Side-chain replacements in a minibinder against a DUF4124 protein

The target is a DUF4124 domain-containing protein from Betaproteobacteria.

Target sequence: MLLNGSLTMKRFALAAVTLATAIAAPAQVYQWQDEQNRTVISDRPPSGPVRQLRRIDTTAPPPAGEPAATPAKTLADRDMEFRKRQQEARDAAEKSDSEQRANARKREDCEALRKYLRLLESGERIQSADARGERYYIDDSERAQAIARTRDDLQRGCK

Starting binder sequence: SPSLYDQLMERLESIDSPFEADEFLEEVREELEEEGELTEEAEDDIEQARASFYLNWMKRRNA

In silico complex, binder last:
């Protein structure tokens, strides 16, 4: 009835193993600061001029090497060194960005101190609260002390 | 009803930065001007709130 003639196993033998080749495209990461001094990291370049633009290559291959038997460094060692340099570059960028934000805050504080000094010297009334929470206008003595202190702060921190 | 000064000081309590406080007060000034309500009293209240904010800011940074 159903005699199976598939006897020779199959010369079709070639179970072609599909080799899925993952083609890793070179990945370039761009880092810059926007107008609010925020760090932006993107896989695309910015569409216009920006501050502190950096390109970060996270997949730079080692040079096509002769397999020189320099026993001190293998291909794994070279890859580790490249990854270490990439991490150091990111760390340096983060430090630079943090320093720029701190400097911007300092400039803002110094501008605020100068504006406060102008308010104090203008003679405008300034309300404060006493220990019971009752509002009052500061008097000439308190104003003079605030002026002197503000001038000292400017001299020490905003030169 | 609370004065403009009191209303401004309540809103300024949540603001830490003099830059943000100045932006907020300028927005209030512009809004009152557009509504025809920027009286001399309103301008005085805005400037008193600004000066009080700076006094309080100075106390915080020196504490």
């Amino acid at each position: 009835m159903l005699l199976n003639g598939s006897l020779t196993m199959k010369r079709f033998a070639l179970a072609a193993v599909t080799l899925a080749t993952a083609i890793a495209a070179p990945a370039q990461v761009y880092q810059w600061q926007d107008e609010q001094n925020r760090t932006v990291i993107s896989d695309r370049p910015p569409s216009g001029p920006v501050r502190q633009l950096r390109r970060i290559d996270t997949t730079a291959p080692p040079p096509a090497g002769e397999p020189a038997a320099t026993p001190a460094k293998t291909l794994a060692d070279r890859d580790m060194e490249f990854r270490k340099r990439q991490q150091e570059a990111r760390d340096a960028a983060e430090k630079s960005d943090s320093e720029q934000r701190a400097n911007a805050r300092k400039r803002e504080d110094c501008e605020a101190l100068r504006k406060y000094l102008r308010l104090l010297e203008s003679g405008e009334r300034i309300q404060s609260a006493d220990a019971r929470g009752e509002r009052y206008y500061i008097d000439d003595s308190e104003r003079a002390q605030a002026i002197a202190r503000t001038r000292d702060d400017l001299q020490r921190g905003c030169k | 009803s609370p004065s403009l000064y009191d209303q401004l000081m309540e809103r300024l309590e949540s603001i830490d930065s003099p830059f943000e406080a100045d932006e907020f007060l300028e927005e209030v000034r512009e809004e009152l001007e557009e509504e025809g309500e920027l009286t001399e009293e309103a301008e005085d209240d805005i400037e008193q709130a600004r000066a009080s904010f700076y006094l309080n800011w100075m106390k915080r940074r020196n504490a």

All structures and effects on binding described here are a model's predictions, not measurements.

Problem: Could you check whether D22M+R61H gives the target a stronger partner than the starting binder, our first parent sequence?

Solution: No, a far weaker one is predicted, and the parent stays. In the parent, Asp22 on binder helix 2 forms a salt bridge with target Lys115, while Arg61 on helix 3 pairs with target Asp153 and rests against Leu113. The variant cannot be placed reliably. Losing these charge pairs is a plausible cause, though neither replacement is tested alone.

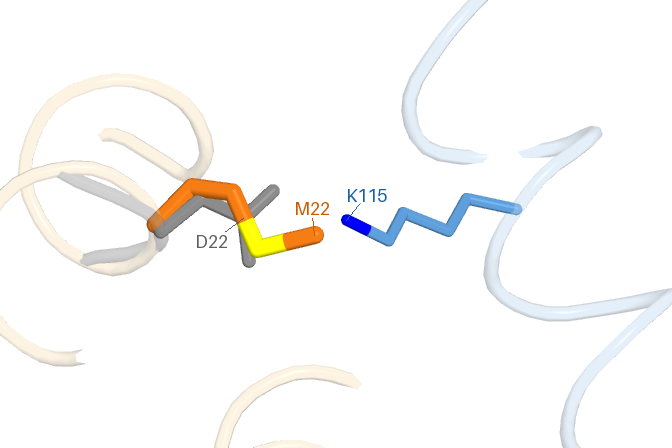
D22M is laid onto the parent's pose near target Lys115, with the old side chain gray, the new one orange and the target residue blue. Each close-up shows one of several predicted models, with close polar atoms joined by dashes; only those that persist from model to model count as bonds in the text.

Problem: Should Q48E+S52T go into the affinity-maturation round?

Solution: Yes; it is predicted to boost binding, and this design becomes the parent sequence. On binder helix 3, Gln48 hydrogen-bonds to target Gln127, whereas Glu48 lies against target Arg125 and Tyr137, with a salt bridge to the former and a hydrogen bond to the latter. Binder Thr52 keeps serine's hydrogen bond to the Gln127 backbone and adds packing there. Binder Glu47 and Arg61 also reach target Glu124 and Asp109, respectively. The new charge, the extra methyl group or both could be responsible.

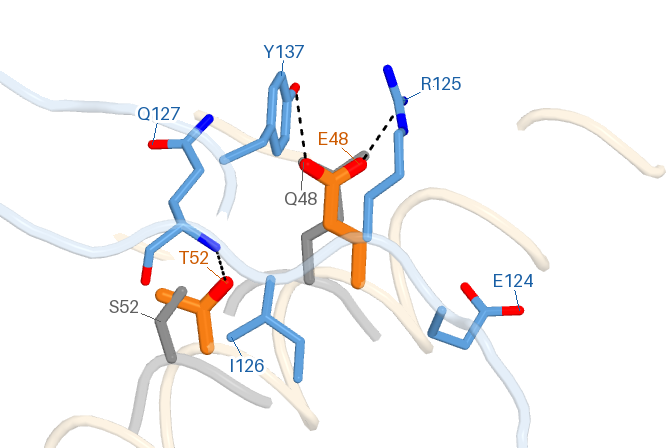
Q48E+S52T is shown with target Glu124, Arg125, Ile126, Gln127 and Tyr137.

Problem: Does the R50Q variant gain or lose affinity for the target?

Solution: Neither; predicted affinity is about unchanged, so Arg50 stays. This binder helix 3 residue leans on target Leu119 but sits near the similarly charged Lys115. Glutamine only grazes them, so relief from repulsion may be offset by lost packing.

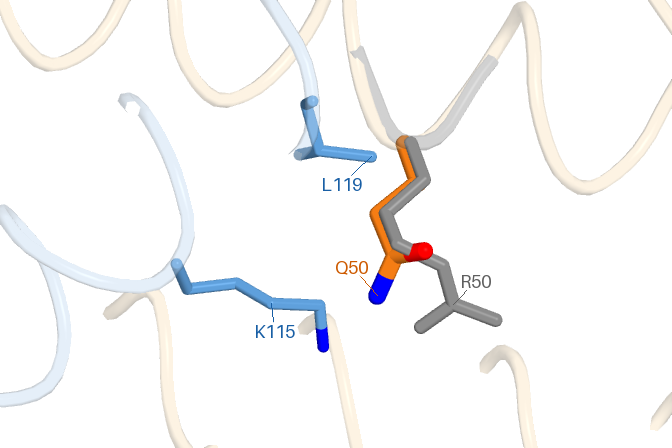
R50Q is shown with target Lys115 and Leu119.

Problem: Does Y54W give this binder better affinity than the parent sequence has?

Solution: No, far poorer predicted affinity. Tyr54, on binder helix 3, nestles among target Ala112, Lys115, Tyr116 and Leu119. With tryptophan, the model finds no dependable binding arrangement, perhaps because the larger ring does not fit.

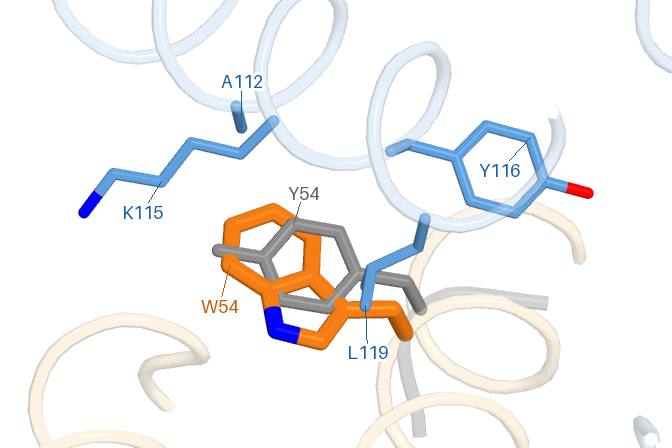
Y54W is shown with target Ala112, Lys115, Tyr116 and Leu119.

Problem: Would Y54F give the target a stronger partner?

Solution: No, a much weaker one is computed, and the binder's placement is again uncertain. Phenylalanine lacks only the hydroxyl, for which no hydrogen bond to the target is seen, so the contacts do not explain the loss. Evidently an aromatic ring alone does not satisfy the model, and the binder keeps Tyr54.

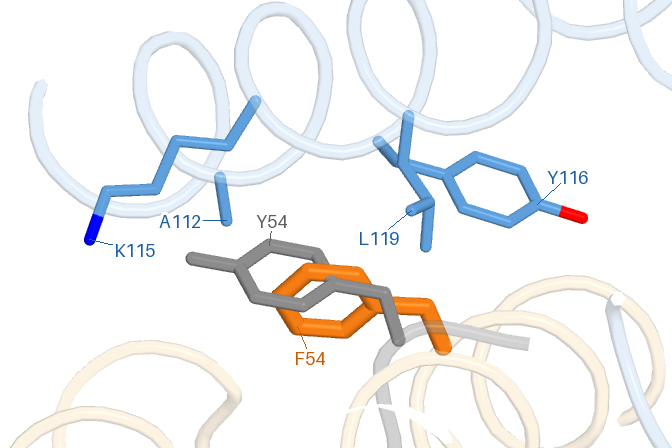
Y54F is shown with target Ala112, Lys115, Tyr116 and Leu119.

Problem: Should M58Q be carried forward?

Solution: No; it is predicted to undermine binding severely. Met58, on binder helix 3, lies against target Leu113 and Tyr116. Glutamine retains Tyr116 and hydrogen-bonds to target Thr150 but loses Leu113, and binder Glu47, Glu48 and Arg61 lose some packing too. A new hydrogen bond apparently cannot repay the lost hydrophobic contact.

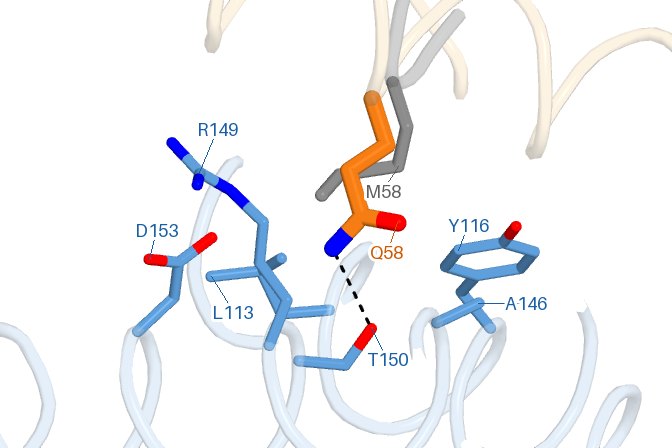
M58Q is shown with target Leu113, Tyr116, Ala146, Arg149, Thr150 and Asp153.

Problem: Does E47H+R61K gain or lose affinity?

Solution: It loses a great deal in the prediction. On the parent's helix 3, Glu47 touches target Glu124, and Arg61 now bridges target Asp109 and Asp153. The variant has no trustworthy pose. Lysine keeps the charge but lacks arginine's reach and broad tip, which may matter, though the histidine could also be at fault.

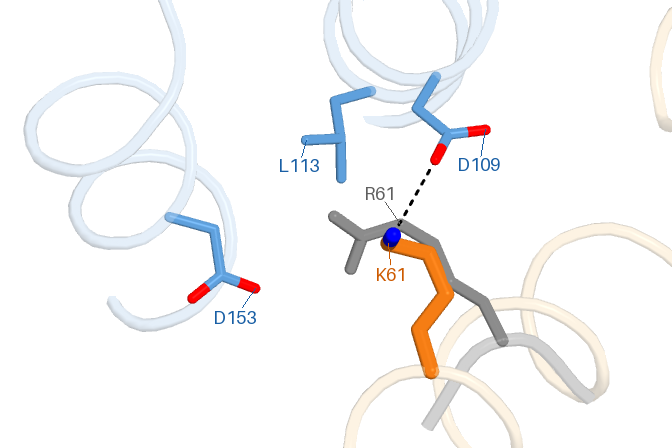
R61K is shown with target Asp109, Leu113 and Asp153.

Problem: Does R61I give better affinity than the parent sequence has?

Solution: No, much poorer affinity is expected. Isoleucine makes no lasting contact where binder Arg61 engages target Asp109, Leu113 and Asp153. This single replacement isolates the position, and suggests that a short, uncharged side chain cannot serve these acidic neighbors.

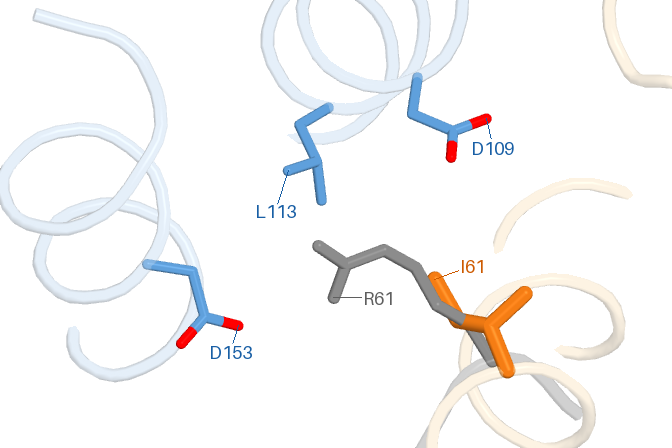
R61I is shown with target Asp109, Leu113 and Asp153.

Problem: Can you tell whether E48Q+W57N makes a stronger partner?

Solution: It makes a far weaker one in the model, with no reliable complex. Binder Glu48 gives up the charge that pairs with target Arg125. Trp57, also on binder helix 3, gives up the large ring covering target Asp109, Ala112 and Leu113. Either loss could account for the result.

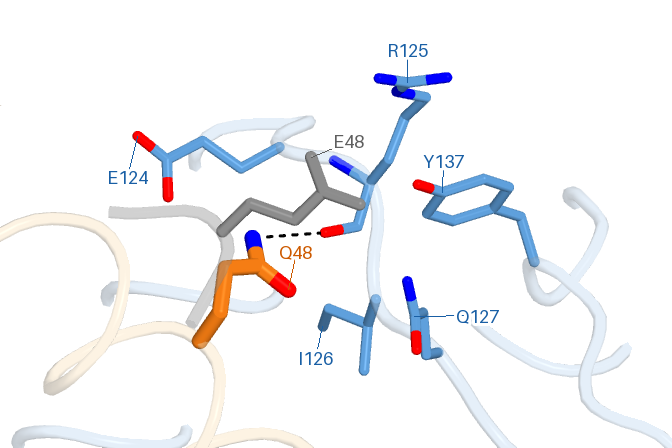
E48Q is shown with target Glu124, Arg125, Ile126, Gln127 and Tyr137.

Problem: Should W57F go into the affinity-maturation round?

Solution: No; it is predicted to weaken binding. Phenylalanine merely brushes target Ala112, leaving the rest of tryptophan's patch uncovered, and binder Arg61 loses target Leu113 and Asp153. New contacts from binder Met58 to target Ala112 and from binder Lys59 to the target Ala129 backbone seem insufficient compensation for the smaller ring.

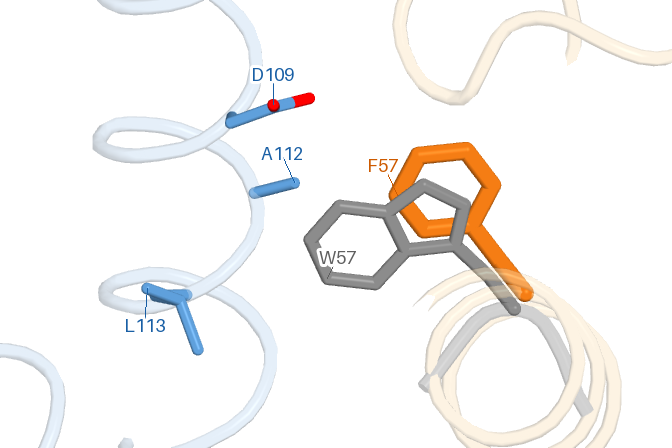
W57F is shown with target Asp109, Ala112 and Leu113.

Problem: Does the W57R variant gain or lose affinity?

Solution: It loses predicted affinity heavily, and its placement is uncertain. Arginine might in principle pair with target Asp109, but it probably cannot replace tryptophan's broad nonpolar face against Ala112 and Leu113.

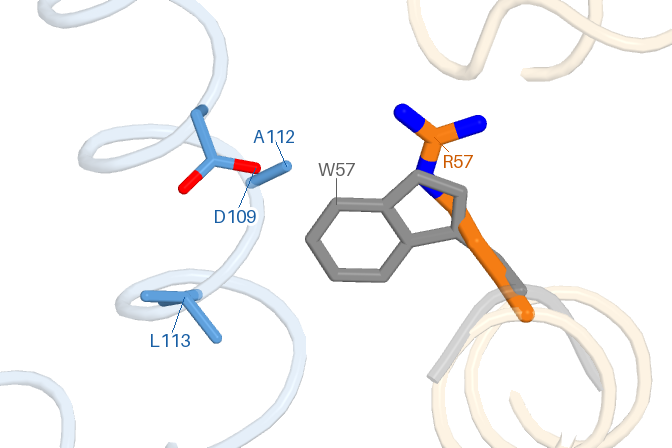
W57R is laid onto the parent's pose beside target Asp109, Ala112 and Leu113.

Problem: Does R61P improve on the parent sequence's affinity?

Solution: No, computed affinity is far poorer, and no convincing pose emerges. Proline cannot make arginine's salt bridges to target Asp109 and Asp153. Lacking a backbone amide hydrogen, it may also disrupt the end of binder helix 3.

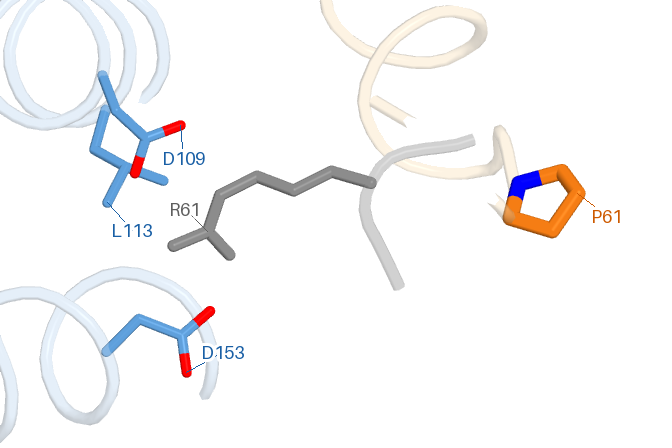
R61P is laid onto the parent's pose beside target Asp109, Leu113 and Asp153.

Problem: Could you check whether F19V+W57E gives the target a stronger partner?

Solution: No, a much weaker one is predicted, which the model cannot dock with confidence. Phe19, on binder helix 2, has no regular target contact to lose. Glu57 removes the binder's tryptophan and would bring an acid near target Asp109. That is the likelier cause given the other replacements there, but Val19 may contribute.

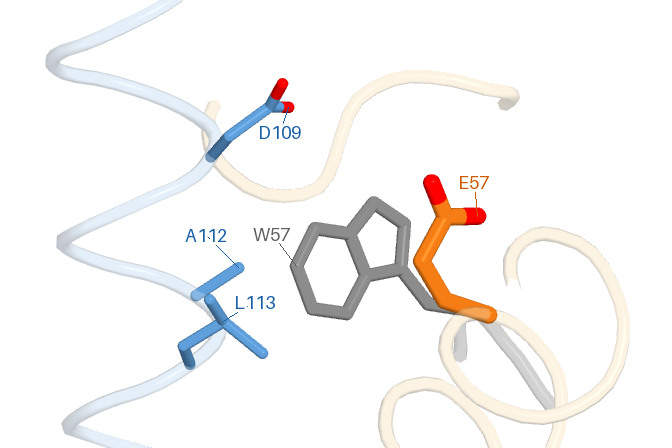
W57E is shown with target Asp109, Ala112 and Leu113.

Problem: Should L55W be carried forward?

Solution: Yes; it is predicted to strengthen binding, and it joins Q48E+S52T in the parent sequence. Leu55, on binder helix 3, touches target Ile126 and Ser128. Tryptophan keeps these, extends to target Tyr116, Leu120, Ile138 and Ala146, and hydrogen-bonds to Ser128. It appears to fill a largely hydrophobic pocket between the target's helices and strands. That seemingly outweighs the lost packing of binder Glu48 with target Tyr137, and the lost contact of binder Arg61 with target Asp109.

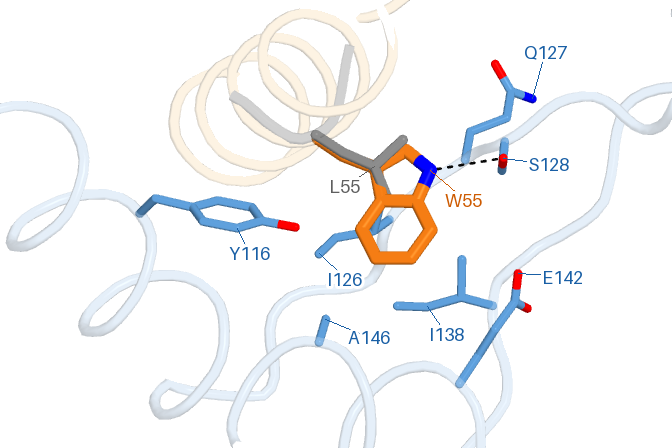
L55W is shown with target Tyr116, Ile126, Gln127, Ser128, Ile138, Glu142 and Ala146.

Problem: Does S17R+E34S gain or lose affinity?

Solution: Neither; modelled affinity is about the same, and the parent stays. In a binder loop, Arg17 forms a salt bridge with target Glu108 where serine has no stable contact. Position 34, on binder helix 2, remains out of contact. The new pair may be too exposed to water to add much.

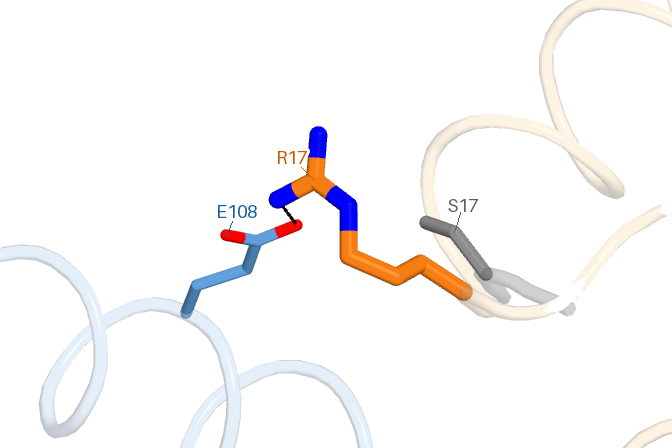
S17R is shown with target Glu108.

Problem: Does E13N+E47R give better affinity than the parent sequence has?

Solution: No, about equal predicted affinity, so it is not kept. Position 13, on binder helix 1, engages the target in neither form. Binder Arg47 keeps glutamate's contact with target Glu124 and adds a salt bridge, yet the better charge match brings no evident gain.

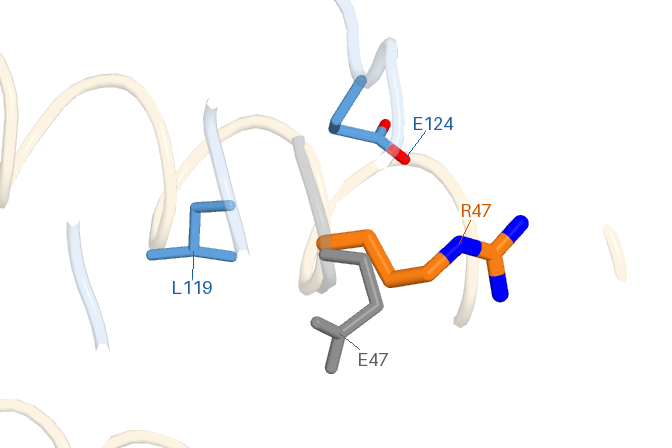
E47R is shown with target Leu119 and Glu124.

Problem: Would N56M give the target a stronger partner?

Solution: No, an equivalent one is predicted, and the parent stays. Asn56, on binder helix 3, has no consistent target contact, and methionine only skims target Gln127, Ser128 and Arg135, probably burying little surface. Meanwhile binder Trp57 loses target Leu113, and binder Asp44 approaches the like-charged target Glu124.

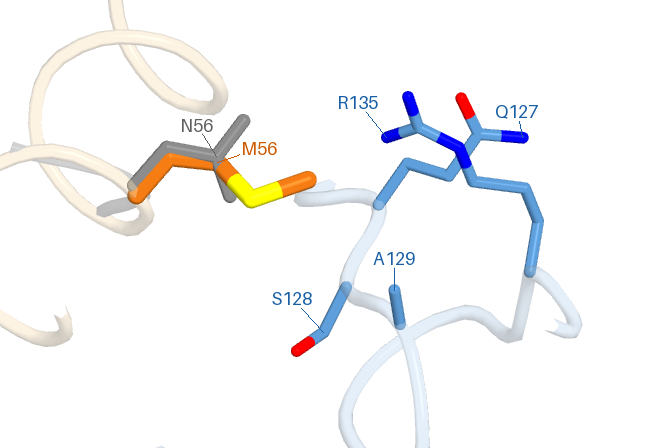
N56M is shown with target Gln127, Ser128, Ala129 and Arg135.

Problem: Should P2M+E47R go into the affinity-maturation round?

Solution: It is optional; predicted binding seems unaffected, and the parent is retained. Position 2, in the binder's opening loop, holds no target contact before or after. Binder Arg47 again forms a salt bridge with target Glu124, reinforcing the inference that this pair contributes little.

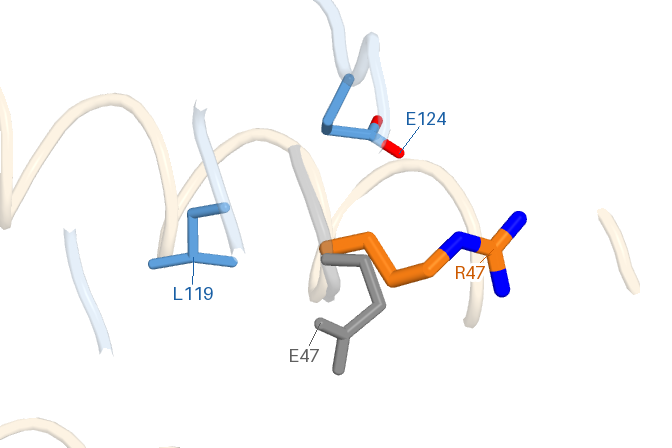
E47R is shown with target Leu119 and Glu124.

The best design overall is Q48E+S52T+L55W. It is predicted to bind far better than the starting binder, and its interface is modelled with confidence.

Final binder sequence: SPSLYDQLMERLESIDSPFEADEFLEEVREELEEEGELTEEAEDDIEEARATFYWNWMKRRNA

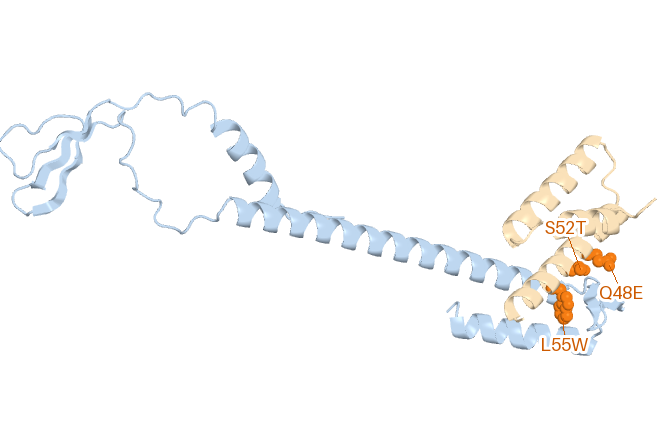
The whole final complex shows the target in pale blue and the binder in pale orange, with the side chains changed by Q48E+S52T+L55W as orange spheres.

What does this target want from a binder? The predictions favor a helix with large aromatic and hydrophobic side chains. Binder position 54 prefers tyrosine specifically, against target Ala112, Lys115, Tyr116 and Leu119. Position 55 prefers tryptophan, reaching toward target Leu120 and Ile138. Binder Trp57 and Met58 cover the patch around target Leu113.

Along the target's Arg125 to Gln127 stretch, the predictions favor binder Glu48 and Thr52, taken together. They also favor keeping binder Arg61, although that evidence precedes Trp55 and the arginine is not among the final design's steady contacts. Binder Asp22 still pairs with target Lys115, but its separate worth is untested.

The predictions argue against other aromatics at binder position 54, smaller or charged residues at 57, a polar substitute at 58, and isoleucine or proline at 61. Extra salt bridges from positions 17 and 47 leave expected binding about where it was, so the better prospect here is a close fit to the target's hydrophobic surface.